The target is the N-terminal Ras-GEF domain of Ras guanine nucleotide exchange factor F from Dictyostelium discoideum.

Target sequence: NKVQIKAATFNKLIHYLAPKEKAFDPNFLKVFLYTHSSFTTSEKLLKKLIQRYQVPNSNANEPKYKSEVVEPVRQRVVDVLKYWVDKCPWDFNAGPTSSVLVATLNNFIDGSLTRDGNSNIKKLRELKKKLQ

Starting minibinder: SRAKRRGDALLDALERALDRGAPLARMLEIAEASSRQHAVLERRAARSPRGRREFRRFRRRLRRLQLRLVNLVTGNDFSAYFADVDEEDDAEDD

Computed backbone of the complex, before any changes:
Amino acid sequence: NKVQIKAATFNKLIHYLAPKEKAFDPNFLKVFLYTHSSFTTSEKLLKKLIQRYQVPNSNANEPKYKSEVVEPVRQRVVDVLKYWVDKCPWDFNAGPTSSVLVATLNNFIDGSLTRDGNSNIKKLRELKKKLQ
Amino acid sequence: SRAKRRGDALLDALERALDRGAPLARMLEIAEASSRQHAVLERRAARSPRGRREFRRFRRRLRRLQLRLVNLVTGNDFSAYFADVDEEDDAEDD
């Protein structure tokens, strides 16, 4: 009985990139980022990472959910984005879609920096500087 | 073209590395180079129909090899995801 992978398996790949669990897989991050352009666009990948950052607010007032799910996932998404900009600069400075990608990422960063209680402010500012 | 030949050489090397079970570090080096070559071929695709065909061939072959690599690293089977992406890309490129 083979496990069927549904049409939403892209979301599963994003969960592997920015997992809520403590076990982070750096080899998967490298493999995925180096290879993503063959099966998705960088715009779609960025959109999915931004969506992952917006972790569903199913129980917004639960302190343990915030500290054990929301914040770790947000931190990992930012770490993925920093790595992507650092190690795959060609995605951000070459080709006709690179300006849209940079604009989208800057808009996300600026929006995130204006929110109260964001624990990733330092990382987001560092990421913004790399994009300049 | 030279860009096509380099792309083919990189994909041949990745396939050999996967077939022999080469060290992951070697596979990652080839994957990095393939990512850079993908960008080169993508730029050329914007300039001519021949460049577009070369890019589509490279992308299709790279995608199959990347699926093998992703499955190896994760211990999972992502075949269904990559199949969905292939259909979407082909329709969009028409």
């Amino acid at each position: 009985n083979k496990v069927q992978i549904k049409a939403a398996t892209f979301n599963k790949l994003i969960h592997y990139l920015a997992p809520k669990e403590k076990a982070f897989d750096p080899n998967f991050l490298k493999v995925f980022l180096y290879t993503h352009s063959s099966f998705t666009t960088s715009e779609k990948l960025l959109k999915k990472l931004i969506q992952r950052y917006q972790v569903p607010n199913s129980n917004a007032n639960e302190p343990k959910y915030k500290s054990e799910v929301v914040e770790p996932v947000r931190q990992r998404v930012v770490d993925v984005l920093k790595y992507w900009v650092d190690k795959c600069p060609w995605d951000f400075n070459a080709g006709p879609t690179s300006s849209v990608l940079v604009a989208t990422l800057n808009n996300f960063i600026d929006g995130s920096l204006t929110r109260d209680g964001n624990s990733n402010i330092k990382k987001l500012r560092e990421l913004k500087k790399k994009l300049q | 073209s030279r860009a096509k030949r380099r792309g083919d050489a990189l994909l041949d090397a990745l396939e050999r590395a996967l077939d022999r079970g080469a060290p992951l570090a070697r596979m990652l080096e080839i994957a990095e180079a393939s990512s850079r070559q993908h960008a080169v071929l993508e730029r050329r695709a914007a300039r001519s129909p021949r460049g577009r065909r070369e890019f589509r061939r490279f992308r299709r072959r790279l995608r199959r090899l990347q699926l093998r690599l992703v499955n190896l690293v994760t211990g999972n089977d992502f075949s269904a995801y990559f199949a969905d992406v292939d259909e979407e890309d082909d329709a969009e490129d028409d």

The structures and outcomes here are computed rather than measured, so read every effect on binding as a prediction.

## N76E

What happens when N76, in the loop after binder helix 3, becomes glutamate?

Result: Predicted binding is about the same, and the starting design remains the parent, the best design so far. N76 only grazes target Y16, whereas E76 rests against it and forms a hydrogen bond. The binder shifts, with no net benefit from the added bond.

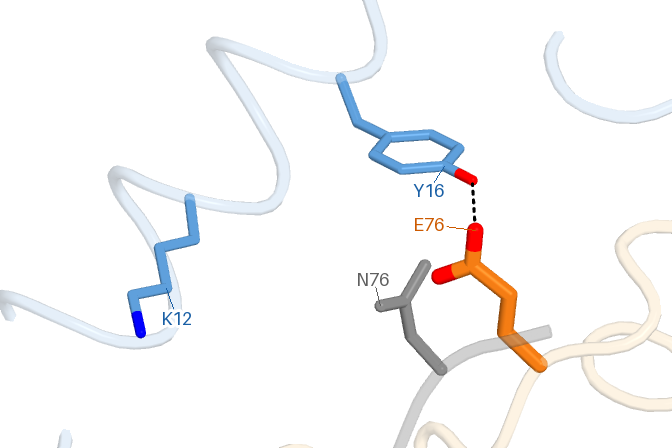
N76E beside target K12 and Y16, with the old side chain gray, the new one orange and target residues blue. In every panel, a dashed line is a polar contact in that particular model; the description keeps to bonds found in a majority of the models.

## Q66H

How does histidine compare with glutamine at position 66 in binder helix 3?

Result: The calculation favors Q66H, which becomes the parent. Histidine keeps the contact with target T35 and the hydrogen bond to S38, though this model lacks glutamine's bond to the T35 backbone. Binder R59 gains a bond to the target's S37 backbone. A compact, polar ring may fill this site better than a flexible amide.

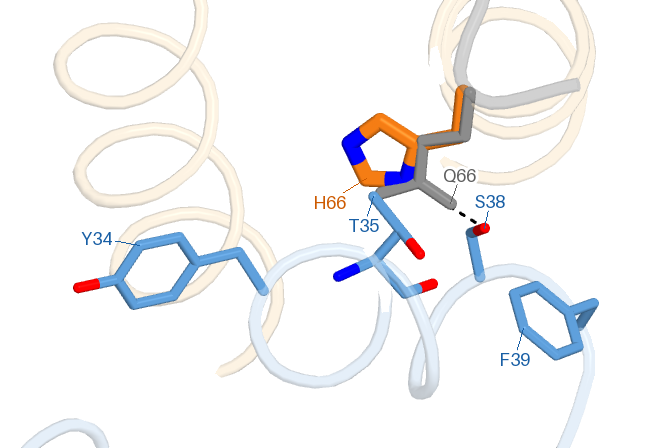
Q66H with target Y34, T35, S38 and F39.

## S35Y

What if the small S35 in binder helix 2 grows into a tyrosine?

Result: S35Y is roughly neutral in the calculation, so serine stays. Serine touches target Y34 and hydrogen-bonds to W90. Tyrosine keeps Y34, reaches C88 and bonds to D91 instead, while binder H38 loses contacts with target S37. The gains and losses may cancel.

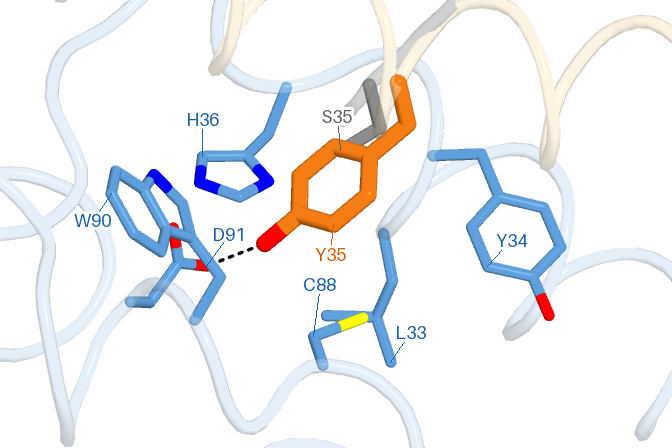
S35Y among target Y34, C88, W90 and D91.

## D77V and Y81S

What do D77V and Y81S do together in binder helix 4?

Result: The pair gives a slight predicted gain, and both are carried forward. Neither residue at 77 holds a steady target contact. Y81 spans target T9, F10 and F39, while S81 keeps only T9, now with a hydrogen bond. The binder resettles, bringing its V70 against target V31. Neither mutation can be credited alone.

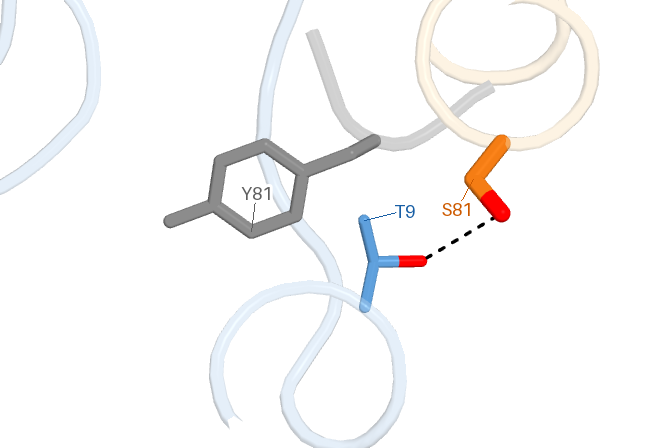
Y81S near target T9, with the old binder laid onto the new pose.

## D84E and D90M

How does the binder respond to D84E in helix 4 and D90M in its tail?

Result: The prediction hardly moves, and the parent is kept. D84 skims target K6, whereas E84 forms a salt bridge with K20. M90 meets target T9, where the aspartate had no regular partner. Binder R63 and H66 lose packing against target S38, perhaps offsetting these additions.

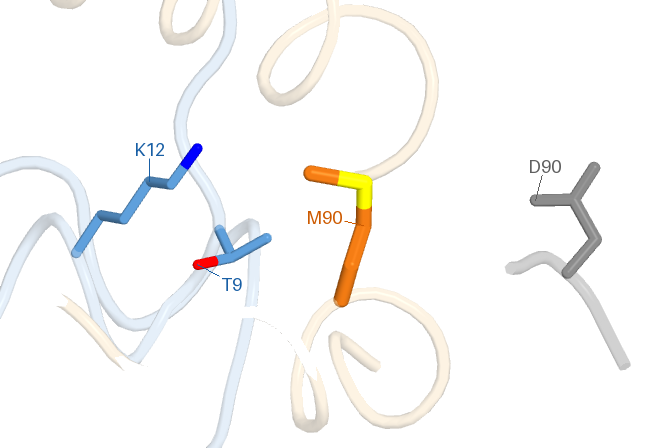
D90M near target T9 and K12, with the old binder overlaid on the new pose.

## S35V and V85N

What comes of pairing S35V in binder helix 2 with V85N in the tail?

Result: This mutant is disfavored by the calculation and set aside. Valine has no hydroxyl to keep serine's bond to target W90, and only brushes Y34 and S37. Binder A31 and E32 also leave target Y34. Previously free, position 85 now makes backbone hydrogen bonds with target V3 and Q4, which apparently cannot make up for a loosened helix 2.

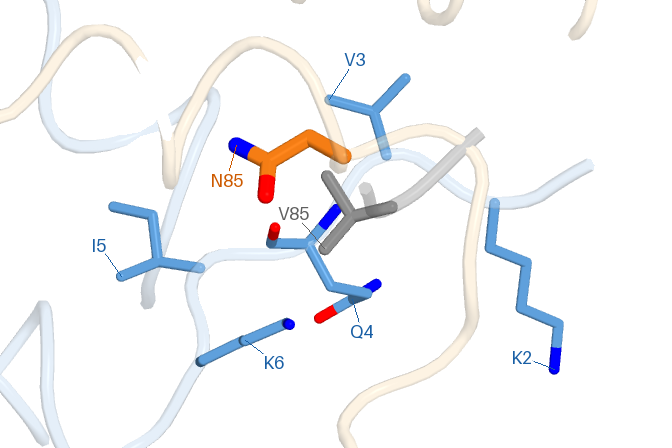
V85N alongside target K2 through K6.

## D89F

What does an aromatic ring do in place of D89 in the binder's acidic tail?

Result: D89F brings a predicted loss and is dropped. Aspartate has no lasting contact, while phenylalanine reaches target N11, Q51 and P56. The binder moves, separating its L28 from target V31 and its R43 from target A94. Accommodating the ring may come at the expense of the helical interface.

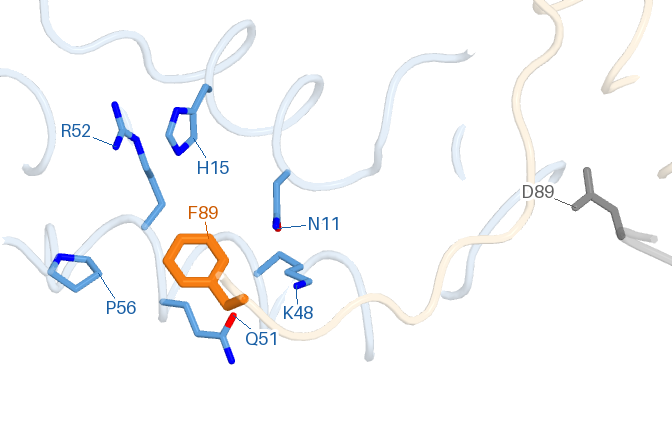
D89F with target N11, Q51 and P56, the old binder superimposed on the new pose.

## R63L

How does leucine fare in place of R63 in binder helix 3?

Result: The calculation slightly disfavors R63L, so arginine remains. Both side chains lie against target S38 and F39, and leucine adds V3. The cost may lie farther away, since binder A31 and S35 lose their packing against target Y34 as the pose changes.

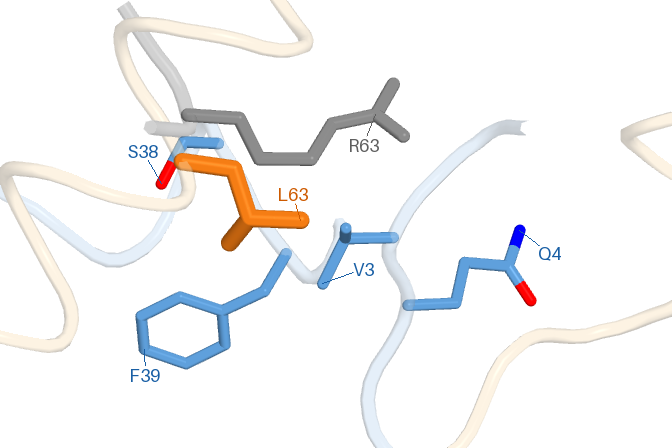
R63L with target V3, Q4, S38 and F39.

## L28I and F82M

What follows from two hydrophobic swaps, L28I in binder helix 2 and F82M in helix 4?

Result: A predicted gain makes this mutant the new parent. I28 keeps leucine's contacts with target K30, V31 and Y34 and adds N27, suggesting that its branching suits this helical surface. F82 leans on target I5, while M82 merely grazes V3 and binder V85 takes over I5. The two mutations arrive together, so their shares are uncertain.

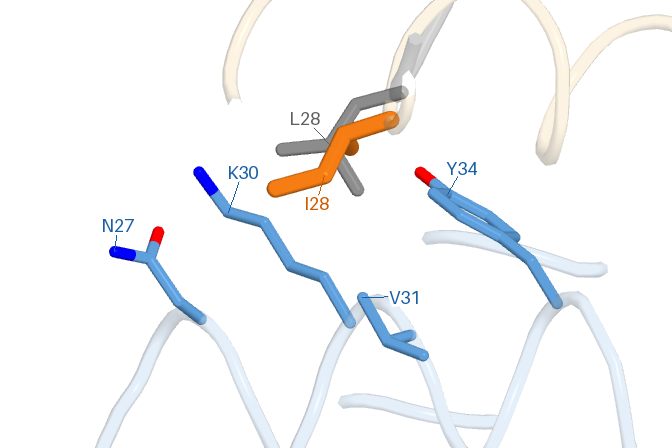
L28I against target N27, K30, V31 and Y34.

## A46R

What if A46 in binder helix 2 becomes a long, charged arginine?

Result: Modeled binding is essentially unchanged, and alanine is retained. Arginine reaches target P96, where alanine has no steady contact. In the shifted pose, binder R59 and R63 lose hydrogen bonds to the backbone of target S37 and S38, possibly an even trade.

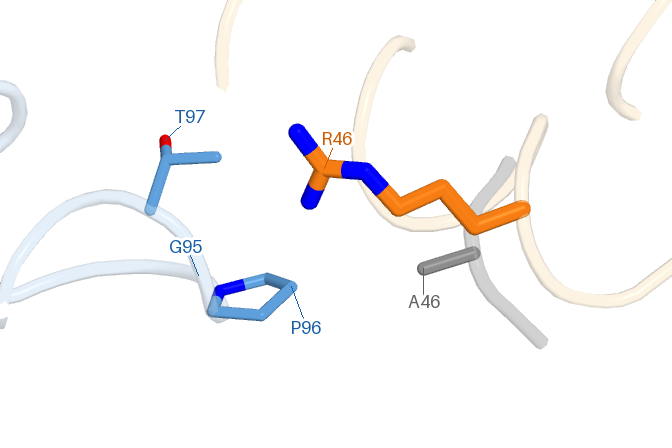
A46R near target G95, P96 and T97.

## S81T and D89E

What is the effect of two conservative changes, S81T in binder helix 4 and D89E in the tail?

Result: The calculation shows no clear preference, so the parent stands. T81 gives up serine's contact with target T9 and only skims Q4 and A7. Unlike the unengaged aspartate, E89 touches target F39 and bonds to the T40 backbone. Again, new tail contacts come without a predicted gain.

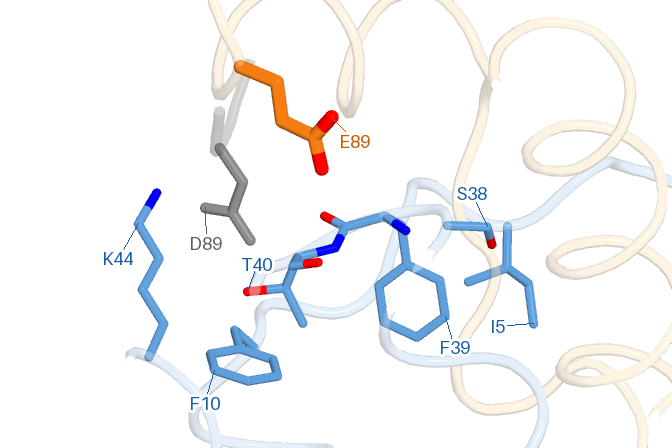
D89E with target S38, F39, T40 and K44.

## S81Y and D84E

What happens when tyrosine returns to position 81 in binder helix 4, alongside D84E?

Result: The mutant is computed to be about level with the parent and is not kept. Y81 extends beyond target T9 to K6, F10 and F39, and E84 firms up a faint contact with K6. Binder H38 loses contacts with target S37, which may cancel the wider coverage.

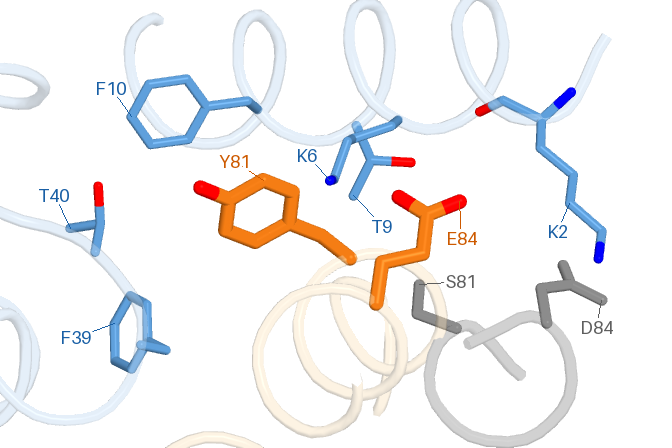
S81Y and D84E with target K6, T9, F10 and F39, the old binder laid onto the new pose.

## L62Y and V85T

How do L62Y in binder helix 3 and V85T in the tail affect the design?

Result: Together they produce a predicted loss, and neither is retained. L62 sits against target S38, while Y62 instead hydrogen-bonds to S37 and the Y34 backbone. Binder S35 loses its own bond to that backbone, so the bulky tyrosine may compete with helix 2. Position 85 also moves from target I5 to K2.

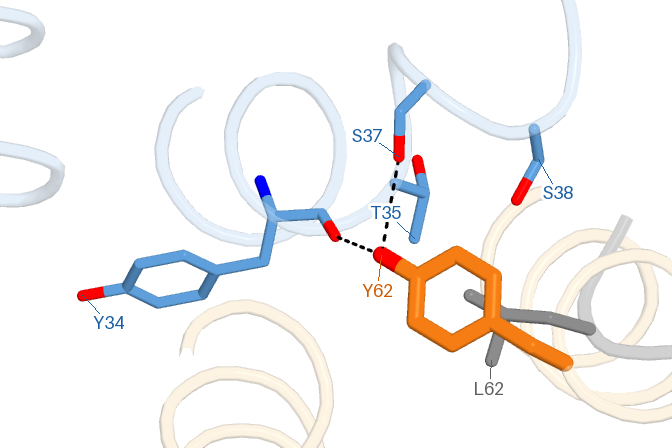
L62Y with target Y34, T35, S37 and S38.

## E32I and V85N

What if the binder's tail mutation V85N is combined with E32I in helix 2?

Result: The calculation disfavors the combination, leaving the parent in place. I32 keeps glutamate's contact with target Y34 and adds W90. N85 trades target I5 for hydrogen bonds to V3 and Q4, while binder I28 leaves target N27 and K30. Both V85N mutants lose helix 2 contacts, hinting that the tail pulls the binder aside, though V85N is never tested alone.

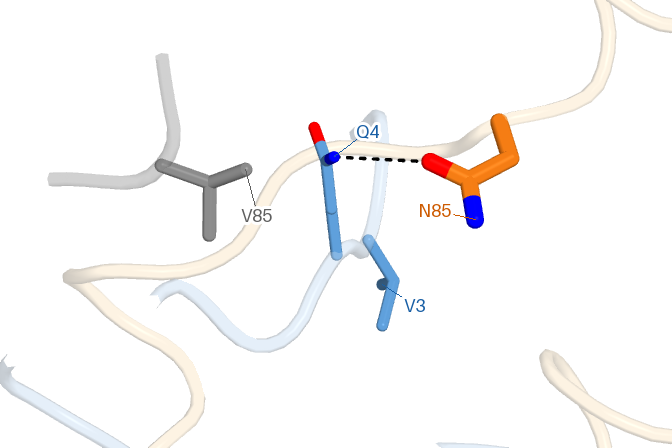
V85N beside target V3 and Q4, with the old binder overlaid on the new pose.

## R20D and M82F

What does restoring F82 in binder helix 4 do, together with R20D in helix 1?

Result: Predicted binding holds steady, and the parent is unchanged. Position 20 has no consistent target contact with either charge. Where methionine grazes target V3, phenylalanine covers V3, I5 and T9 and makes a backbone bond with Q4. The tie suggests that I28 matters more than M82 in their joint gain, provided R20D has little effect.

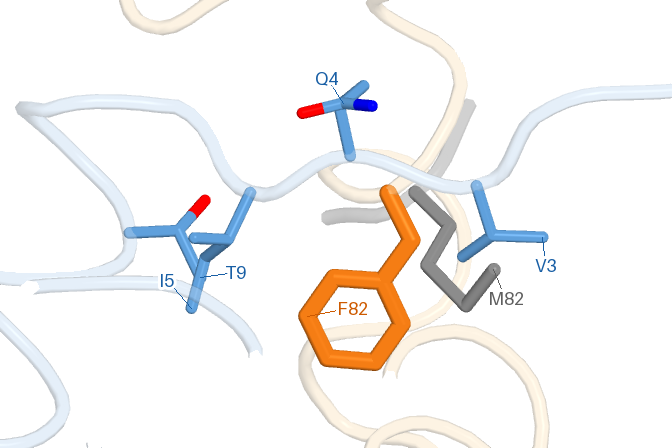
M82F with target V3, Q4, I5 and T9.

## H66Y

How does tyrosine compare with histidine at position 66 in binder helix 3?

Result: H66Y causes a large predicted loss, so histidine stays. In this parent, H66 hydrogen-bonds to target S38 and the T35 backbone. Tyrosine touches target I5, T35 and F39 but makes neither bond. It lacks ring nitrogens, and its hydroxyl probably sits too far out to replace them.

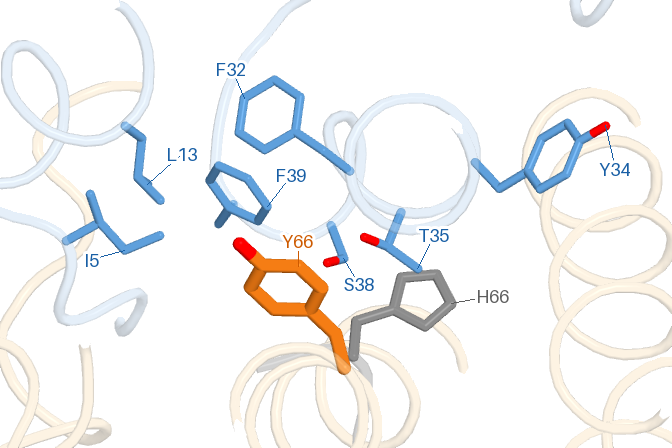
H66Y among target I5, T35, S38 and F39.

## What the target wants

The best design carries L28I, Q66H, D77V, Y81S and F82M. The calculation strongly favors it over the start, with moderate confidence in the modeled interface.

Final sequence: SRAKRRGDALLDALERALDRGAPLARMIEIAEASSRQHAVLERRAARSPRGRREFRRFRRRLRRLHLRLVNLVTGNVFSASMADVDEEDDAEDD

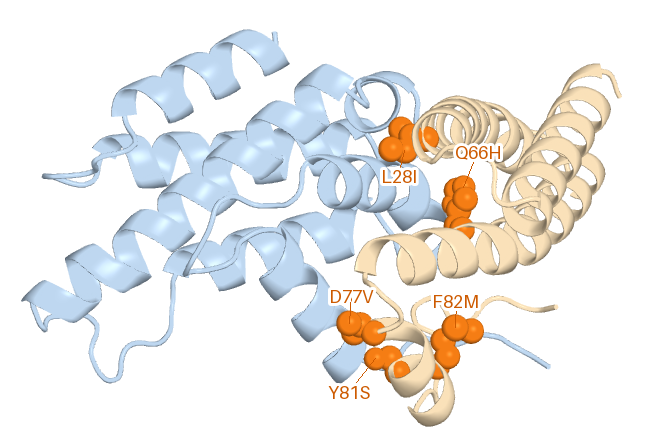
The final complex, with the target pale blue, the binder pale orange and side chains that differ from the start as orange spheres.

The predictions favor a binder whose helices 2 and 3 stay seated along target N27 to F39, with helix 2 also covering W90. The clearest preference is at binder position 66, where compact, hydrogen-bonding histidine is favored over glutamine and strongly over tyrosine. Isoleucine appears to suit position 28, against target V31 and Y34. At binder position 35, hydroxyl-bearing serine and tyrosine fare alike, while valine appears only in a disfavored pair.

Around target S38 and F39, the predictions support keeping binder L62 and R63. Binder L67, V73 and F78 add hydrophobic contacts, though no mutant tests them. Helix 4 seems more tolerant, accepting small or aromatic residues at 81 and methionine or phenylalanine at 82.

The calculations argue against tyrosine at 66, phenylalanine at 89 and, less certainly, tyrosine at 62 or polar replacements for V85. Extra contacts at the tail or rim bring no predicted gain here when the central helices give up their own.